The target is a phosphopantetheine-binding protein from Betaproteobacteria.

Target sequence: MDSIGLIREFLEERLGVAPETVVAEAPLGELGVDSLMMLELIFEFEDRFGVKLSKDLKSPRTVGEMVSLMDRLRSQQP

Starting antibody Fv, numbered sequentially along each chain: VH: EVQLVESGGGLVKPGGSLKLSCAASGFTFSDYGMSWVRQTPEKRLEWVAMIILGDDDKYYPDSVKGRFTISRDNAKNTLYLQMSSLRSEDTAMYYCARLGKHSPLEYWGQGTLVTVSA VL: DIQMTQSPASQSASLGESVTITCLASQTIQKNLAWYQQKPGKSPQLLIYAADKLADGVPSRFSGSGSGTKFSFKISSLQAEDFVSYYCQQSATSPFTFGGGTKLEIK

A model of the two together, with the target as the first chain:
């Protein structure tokens, strides 16, 4: 599953967000992603891909920024 | 082994103040959101405060907003609850809890008792 | 605020039986529901999160189900240590409200 697909699945399951509204330019805050949901999304990503993310990273503001972060971190795995 | 130990409870008159502490060990404290939950004498559970990772990510129900302040000191692995303008309905066992994945309260301390009585 | 209506408030049962406890949410909470067990004199302990996922170390006789507004918690093959109190909690929308609790008593 690609990063945007994971984000769509998570947001639908946890927040009831329609997947078609989850597009690169969409602000995460307008989709209901607060600090708690951001932390939980990071934990979900860690579990799915076996990575450890720093909680000190600059928080992405849009879906596209989140996708870019996830893709970068996945490419750093051996 | 995750451990959370609350302290600072006691008997206080209405209008008074107390500061509760929760000492955390067995995990990287700064990586987790933390919460305070109270249990009334009638055994009702009420969430009273949550702090995510930063000082600007604090949440309260209306029943305590403006009277209670949650804070954390990551260098000391300690969570705090500053309570002021205490009322008799604030009488409860106060638990410190760590947020887990998917937002459950995964680990709880043993509690500290706060009694507000004239 | 989301009201969580937990039923029954108390339930009698015998060793080896199965019981089901229900929580109703006043609005949809998707699957953002947890179940806790509380033994007398102890703090609550997490059993189920995300409506149907078993927390680490929790016996498989405990299970949860549901989505939206109606949720069920089931204990199969009751053991003596299971006759204690249980609570649900929603984490969809602040304030994160609890159900009123269910005390399970041995018949």
């Amino acid at each position: 599953m690609d990063s945007i697909g994971l984000i769509r699945e998570f947001l639908e399951e946890r927040l009831g967000v329609a997947p078609e509204t989850v597009v690169a330019e969409a602000p995460l805050g307008e989709l209901g992603v607060d600090s708690l949901m951001m932390l939980e999304l990071i934990f979900e990503f860690e579990d799915r891909f076996g990575v450890k993310l720093s909680k000190d990273l600059k928080s992405p503001r849009t879906v596209g920024e989140m996708v870019s972060l996830m893709d970068r971190l996945r490419s750093q795995q051996p | 082994e995750v451990q959370l130990v609350e302290s600072g409870g006691g008997l206080v008159k209405p209008g008074g103040s107390l500061k509760l502490s929760c000492a955390a060990s067995g995990f990287t404290f700064s990586d987790y959101g933390m919460s305070w939950v109270r249990q009334t004498p009638e055994k009702r559970l009420e969430w009273v405060a949550m702090i995510i990772l930063g000082d600007d990510d604090k949440y309260y129900p209306d029943s305590v907003k403006g009277r209670f302040t949650i804070s954390r000191d990551n260098a000391k692995n300690t969570l705090y609850l500053q309570m002021s303008s205490l009322r008799s309905e604030d009488t409860a066992m106060y638990y410190c809890a760590r947020l887990g994945k998917h937002s459950p309260l995964e680990y709880w301390g043993q509690g500290t008792l706060v009694t507000v009585s004239a | 605020d989301i009201q969580m209506t937990q039923s029954p408030a108390s339930q009698s049962a015998s060793l080896g039986e199965s019981v089901t406890i229900t929580c109703l949410a006043s609005q949809t909470i998707q699957k953002n529901l947890a179940w806790y067990q509380q033994k007398p004199g102890k703090s609550p302990q997490l059993l189920i999160y995300a409506a149907d996922k078993l927390a680490d170390g929790v016996p498989s006789r405990f299970s949860g189900s549901g989505s939206g507004t109606k949720f069920s918690f089931k204990i199969s093959s009751l053991q003596a240590e299971d006759f204690v109190s249980y609570y649900c909690q929603q984490s969809a929308t602040s304030p994160f409200t609890f159900g009123g609790g269910t005390k399970l008593e041995i018949k």

All structures and binding effects here are computed predictions, not experimental measurements.

Is heavy D57→S with heavy S103→T favourable for binding? It is predicted to be unfavourable, so the starting design remains the incumbent, the best so far. Heavy D57 in CDR-H2 hydrogen-bonds to target S35, and heavy S103 in CDR-H3 to target E40. Serine shortens the first side chain and threonine adds a branch to the second. Either could upset these bonds, but the candidate cannot be placed reliably on the target.

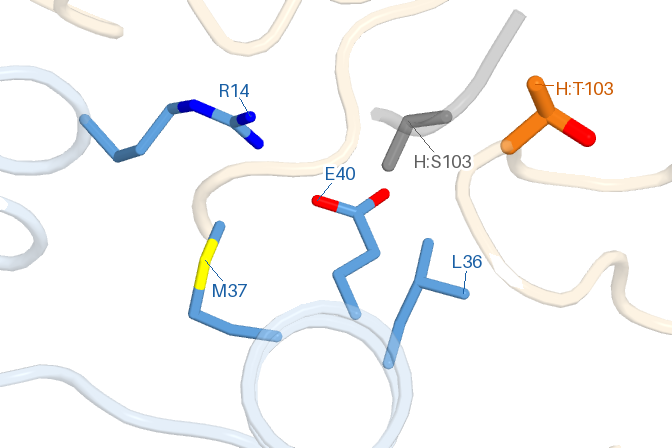
Heavy S103→T, with the old side chain in gray, the new one in orange, and target R14, L36, M37 and E40 in blue. The close-ups each come from a single predicted structure, whose polar contacts are dashed; some don't hold up in repeat predictions, and the text doesn't count them.

Does heavy L53→A with heavy D57→A compromise binding? Yes, predicted binding suffers badly. In CDR-H2, L53 rests against target K55 while D57 engages target S35. Trimming both to methyl groups probably removes useful packing and hydrogen bonding, though no trustworthy structure emerges to confirm it.

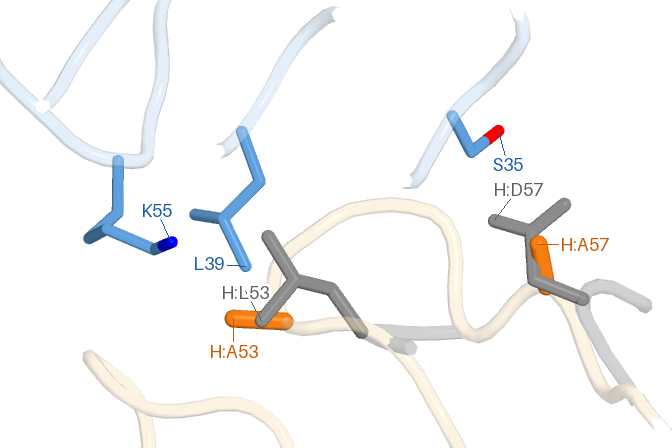
Heavy D57→A and L53→A, with target S35, L39 and K55.

Is heavy K101→E with light N32→V likely to harm binding? Yes, it is expected to be very harmful. Heavy K101 lies against target F43 and forms a salt bridge with target D47, which glutamate would tend to repel. Light N32 in CDR-L1 hydrogen-bonds to target R14, as a valine side chain cannot. The new arrangement is uncertain, and either loss could matter.

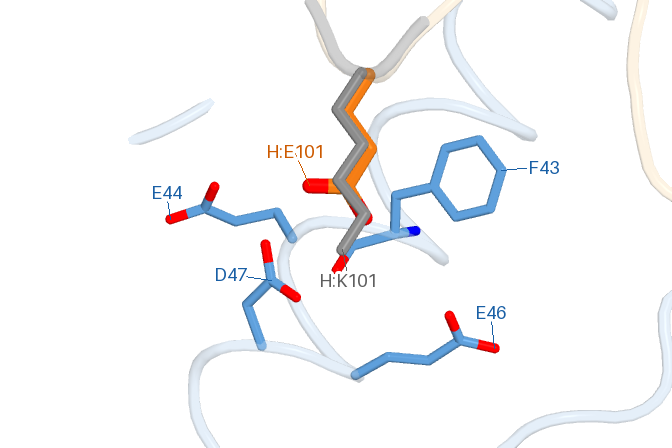
Heavy K101→E laid onto the earlier design's pose, with target F43, E44, E46 and D47.

Does heavy I52→L with heavy H102→R make a stronger binder, a weaker one, or no difference? It makes a stronger predicted binder, which becomes the incumbent. In CDR-H3, arginine trades a backbone hydrogen bond with target R14 for a salt bridge with target E13, a partner suited to its length and charge. Heavy L52 keeps the packing against target S35 and L36, while target L39 now meets heavy L53. Both mutations are carried forward, their separate contributions unknown.

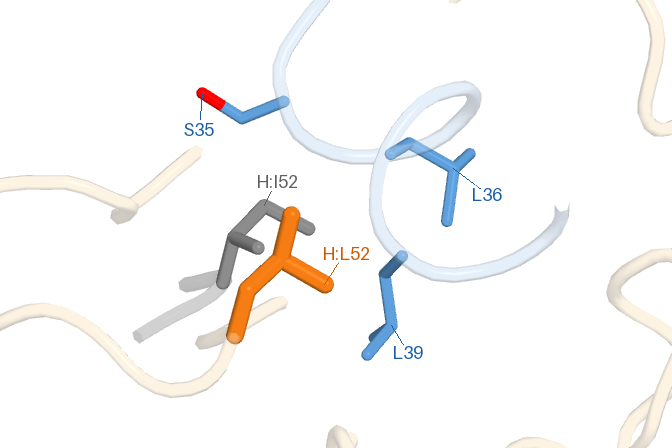
Heavy I52→L, with target S35, L36 and L39.

How does heavy D57→L change affinity? It is predicted to lower it sharply. The aspartate hydrogen-bonds to target S35, whereas leucine offers no polar group. A greasy side chain may be unwelcome at this polar spot, although the candidate's placement is too uncertain to tell.

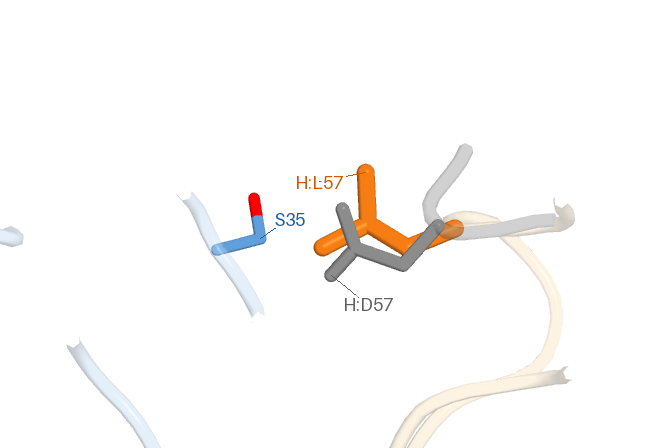
Heavy D57→L laid onto the earlier design's pose, with target S35.

Is heavy Y59→R with heavy S103→R favourable or unfavourable? Neither; predicted binding is about the same, and the incumbent stays. Heavy Y59 only grazes target S35, while R59 hydrogen-bonds to it and forms a salt bridge with target D34. Heavy R103 replaces serine's hydrogen bonds to target R14 and E40 with a salt bridge to E40 and packing against target L36. Light N32 also loses a hydrogen bond to target R14, so gains and losses may cancel.

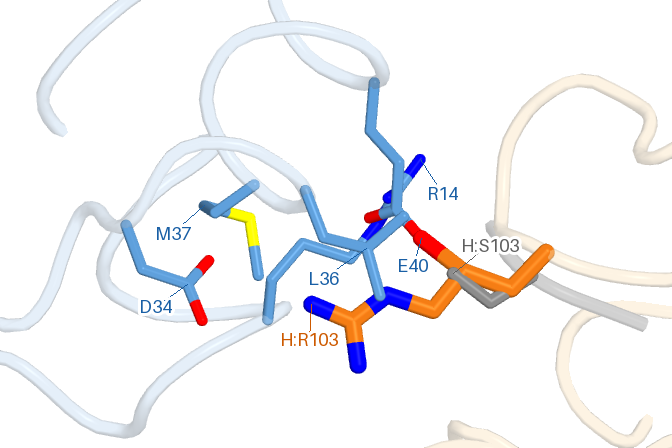
Heavy S103→R, with target R14, D34, L36, M37 and E40.

Does heavy G100→L compromise binding? Yes, modelled binding weakens. This CDR-H3 glycine has no lasting contact with the target, and the leucine candidate gives no dependable complex, so contacts do not explain the result. The loop may need glycine's small size or flexibility.

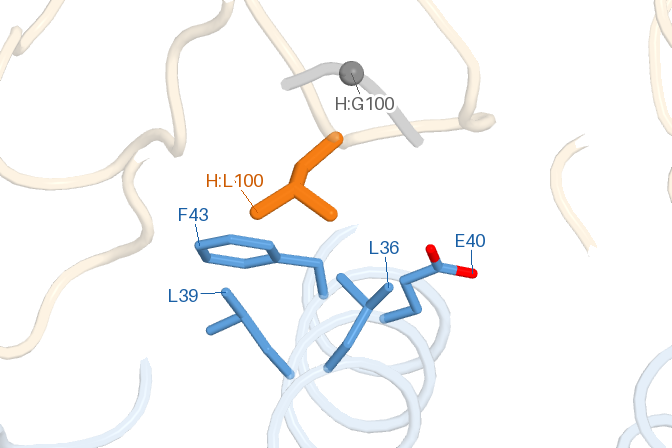
Heavy G100→L, with target L36, L39, E40 and F43.

Is heavy G100→R with light N32→T likely to be harmful? Yes, a large loss of binding is predicted, with no clear docking arrangement. Arginine adds bulk where heavy G100 has no side chain. Threonine is still polar, but may be too short to reproduce the hydrogen bonds from light N32 to target R14.

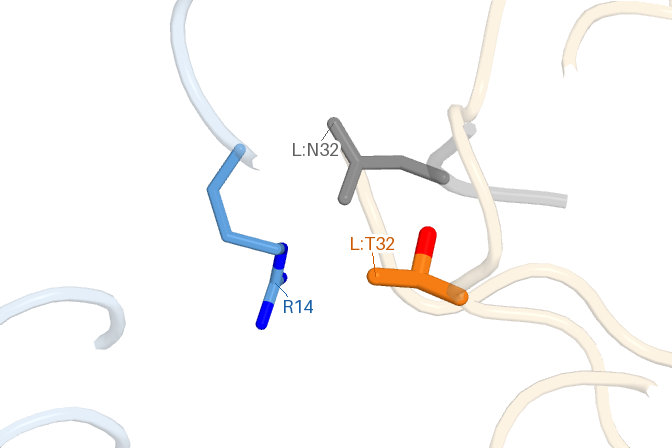
Light N32→T, with target R14.

Where does heavy D31→H with light F96→L belong: stronger binder, weaker binder, or no change? It is a much weaker predicted binder. Heavy D31 in CDR-H1 forms salt bridges with target K52 and K55, and light F96 in CDR-L3 leans on target L36. The new contacts are unresolved, but histidine gives up the negative charge and leucine offers less packing surface.

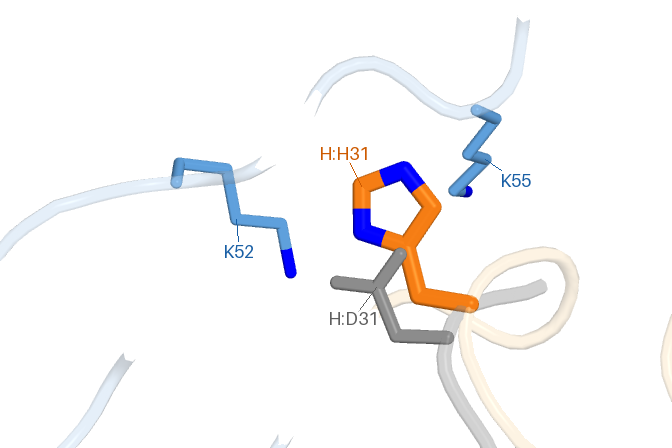
Heavy D31→H laid onto the earlier design's pose, with target K52 and K55.

How does heavy Y32→N with heavy S103→N change affinity? It is expected to lower it. Heavy Y32 brushes target F43, and heavy S103 hydrogen-bonds to target R14 and E40. The asparagines remove a ring at one site and shift the polar groups at the other. Without a reliable structure, the cause stays open.

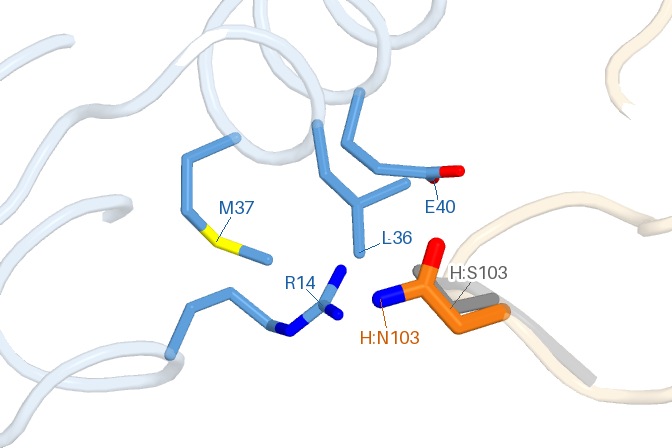
Heavy S103→N, with target R14, L36, M37 and E40.

Is heavy Y59→W with light N32→K favourable for binding? It is computed to be strongly unfavourable, and its fit is undetermined. Tryptophan enlarges a residue that hardly reaches target S35. Lysine puts a positive charge where light N32 holds the positive target R14, making repulsion a plausible contributor.

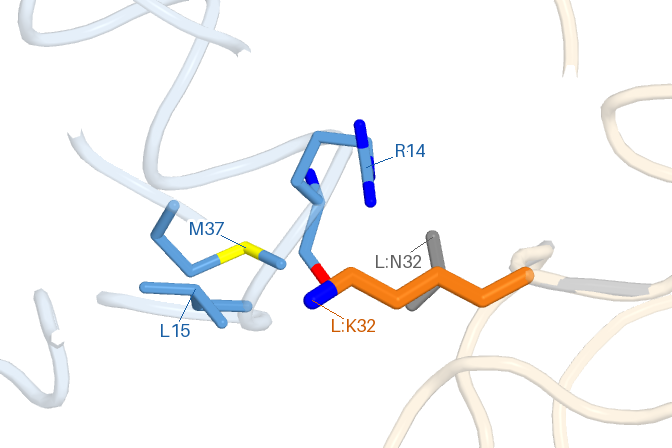
Light N32→K laid onto the earlier design's pose, with target R14, L15 and M37.

Does heavy Y32→F with heavy G100→K compromise binding? Yes, predicted binding falls. Heavy Y32's faint contact with target F43 fades, and neither new side chain engages the target steadily. Heavy M50 gains packing against target L36, but heavy S103 loses its backbone hydrogen bond to target E40, perhaps because replacing glycine reshapes the loop.

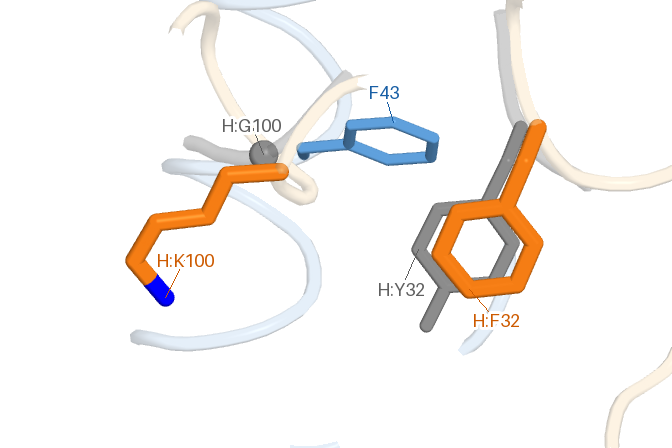
Heavy Y32→F and G100→K, with target F43.

Is heavy D31→T with heavy L53→V likely to harm binding? Yes, the predicted harm is large. Threonine cannot replace aspartate's salt bridges with target K52 and K55, and valine may fall short of target L39, which leucine reaches. Both explanations are inferences, since the candidate finds no convincing position on the target.

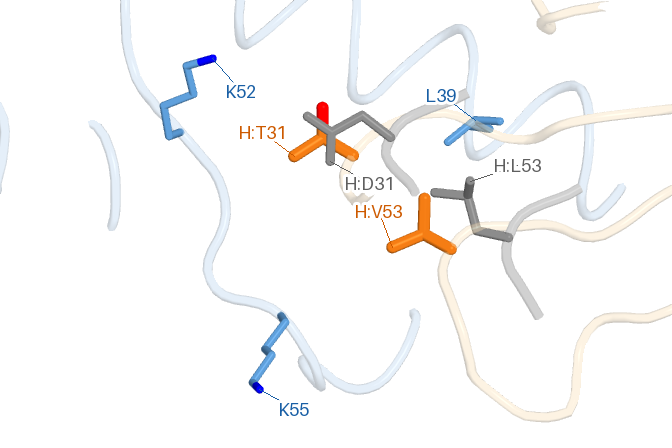
Heavy D31→T and L53→V, with target L39, K52 and K55.

Does heavy R102→T give a stronger binder, a weaker one, or no change? It gives a weaker predicted binder. The salt bridge with target E13 disappears, and threonine only skims target R14, E40 and E44. New packing between heavy M50 and target L36 does not compensate. This single mutation suggests that arginine's reach and charge matter here.

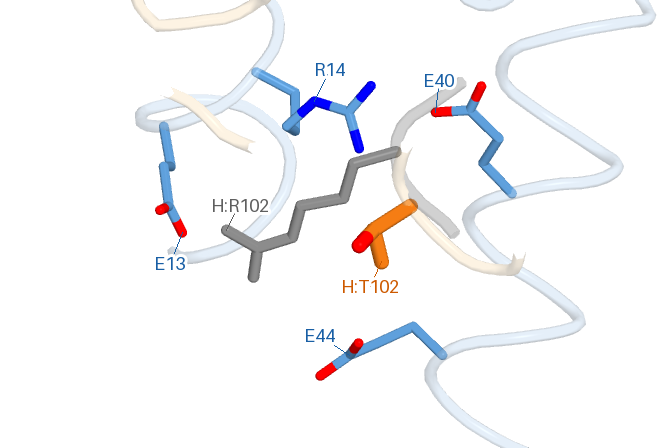
Heavy R102→T, with target E13, R14, E40 and E44.

How does heavy S103→M with light K53→R change affinity? Predicted affinity stays about level, so neither is kept. Methionine exchanges serine's hydrogen bonds for packing against target L36 and E40. In CDR-L2, light R53 forms salt bridges with target E13 and E44, where lysine had no steady partner. Packing increases elsewhere, but heavy D57 loses its hydrogen bond to target S35. New contacts need not yield a net gain.

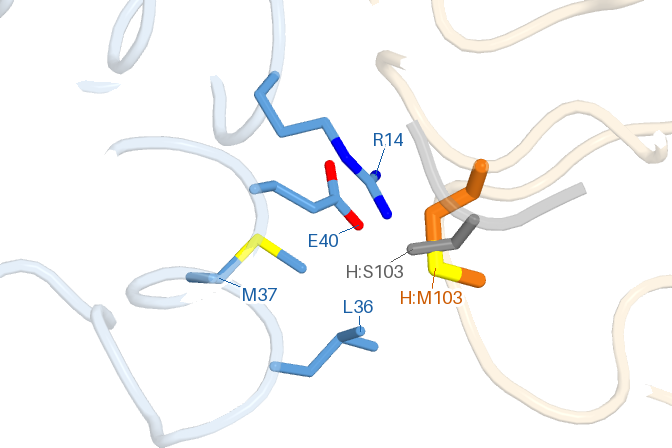
Heavy S103→M, with target R14, L36, M37 and E40.

Is light F96→W favourable or unfavourable? It is favourable for predicted binding, and this candidate becomes the incumbent. Tryptophan meets target L36 as phenylalanine did, and its broader ring probably covers that hydrophobic side chain better. Heavy M50 now also presses against target L36, and heavy R102 against target F10.

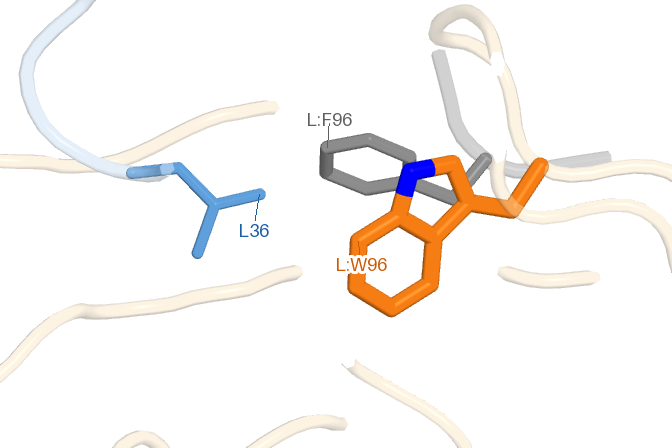
Light F96→W, with target L36.

Does heavy S103→K compromise binding? Yes, severely, according to the prediction. Serine hydrogen-bonds to target E40, yet lysine makes no stable contact despite its complementary charge. Heavy K101 also loses its salt bridge with target D47, and light S91 its backbone hydrogen bond to target R14. Size alone is an unlikely explanation, since arginine and methionine were tolerated here, albeit with partner mutations and on an earlier incumbent.

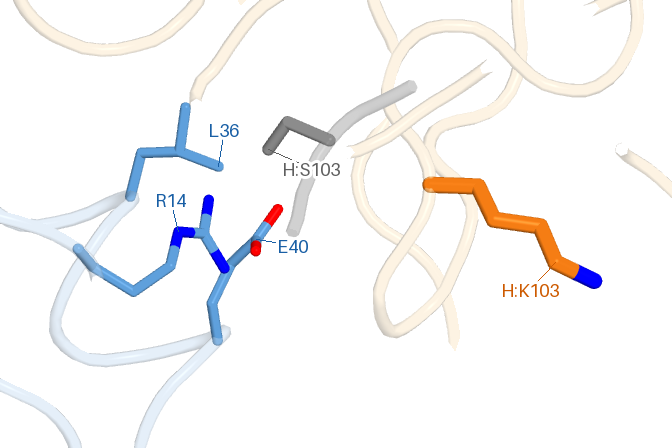
Heavy S103→K, with target R14, L36 and E40.

Is heavy P104→A with light Q30→L likely to be harmful? No, it is predicted to benefit binding greatly, and both mutations are kept. Light Q30 in CDR-L1 lies against target L15 and G16, while leucine settles on L15 alone, a good hydrophobic match. Neither proline nor alanine at heavy 104 contacts the target steadily, though alanine may relax CDR-H3. The contacts do not fully explain so large a gain, and neither mutation can claim it alone.

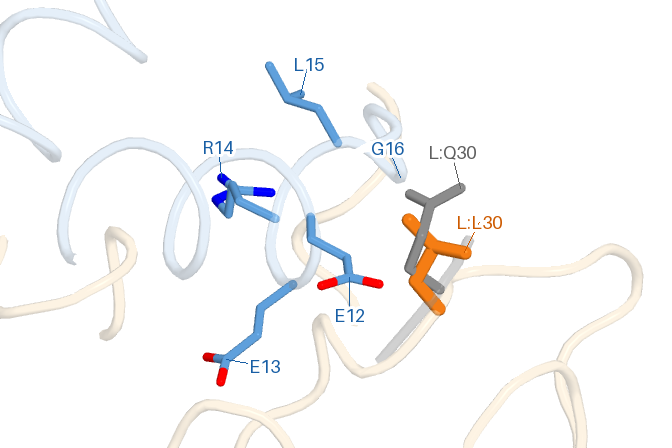
Light Q30→L, with target E12, E13, R14, L15 and G16.

This candidate is the best overall and is predicted to bind far better than the starting design. It carries heavy I52→L, H102→R and P104→A, with light Q30→L and F96→W.

Final sequence: VH: EVQLVESGGGLVKPGGSLKLSCAASGFTFSDYGMSWVRQTPEKRLEWVAMILLGDDDKYYPDSVKGRFTISRDNAKNTLYLQMSSLRSEDTAMYYCARLGKRSALEYWGQGTLVTVSA VL: DIQMTQSPASQSASLGESVTITCLASQTILKNLAWYQQKPGKSPQLLIYAADKLADGVPSRFSGSGSGTKFSFKISSLQAEDFVSYYCQQSATSPWTFGGGTKLEIK

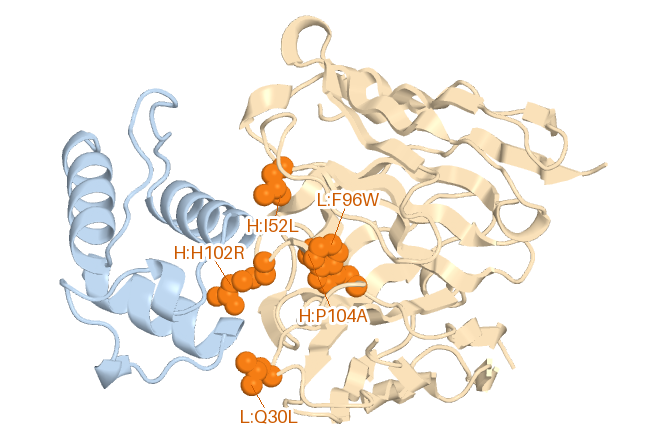
The whole final complex, with the target in pale blue, the binder in pale orange, and side chains that differ from the start as orange spheres.

The predictions favour hydrophobic packing combined with well-placed charges. Light W96 and heavy M50 and L52 cover target L36, heavy L53 meets target L39, heavy Y32 meets target F43, and light L30 meets target L15. An acidic residue at heavy 31 suits target K52 and K55. Long basic residues suit heavy 101, facing target D47, and heavy 102, facing target E13 and E44. Compact polar side chains complete the interface, with light N32 holding target R14 and heavy S103 holding target E40.

The predictions also favour keeping heavy D57 and G100, although neither is a main contact in the final complex. The clearest things to avoid are leucine at either position, threonine at heavy 102 and lysine at heavy 103. Replacing heavy D31, Y32, L53 or K101, or light N32, also looks risky, though that evidence comes only from paired mutations.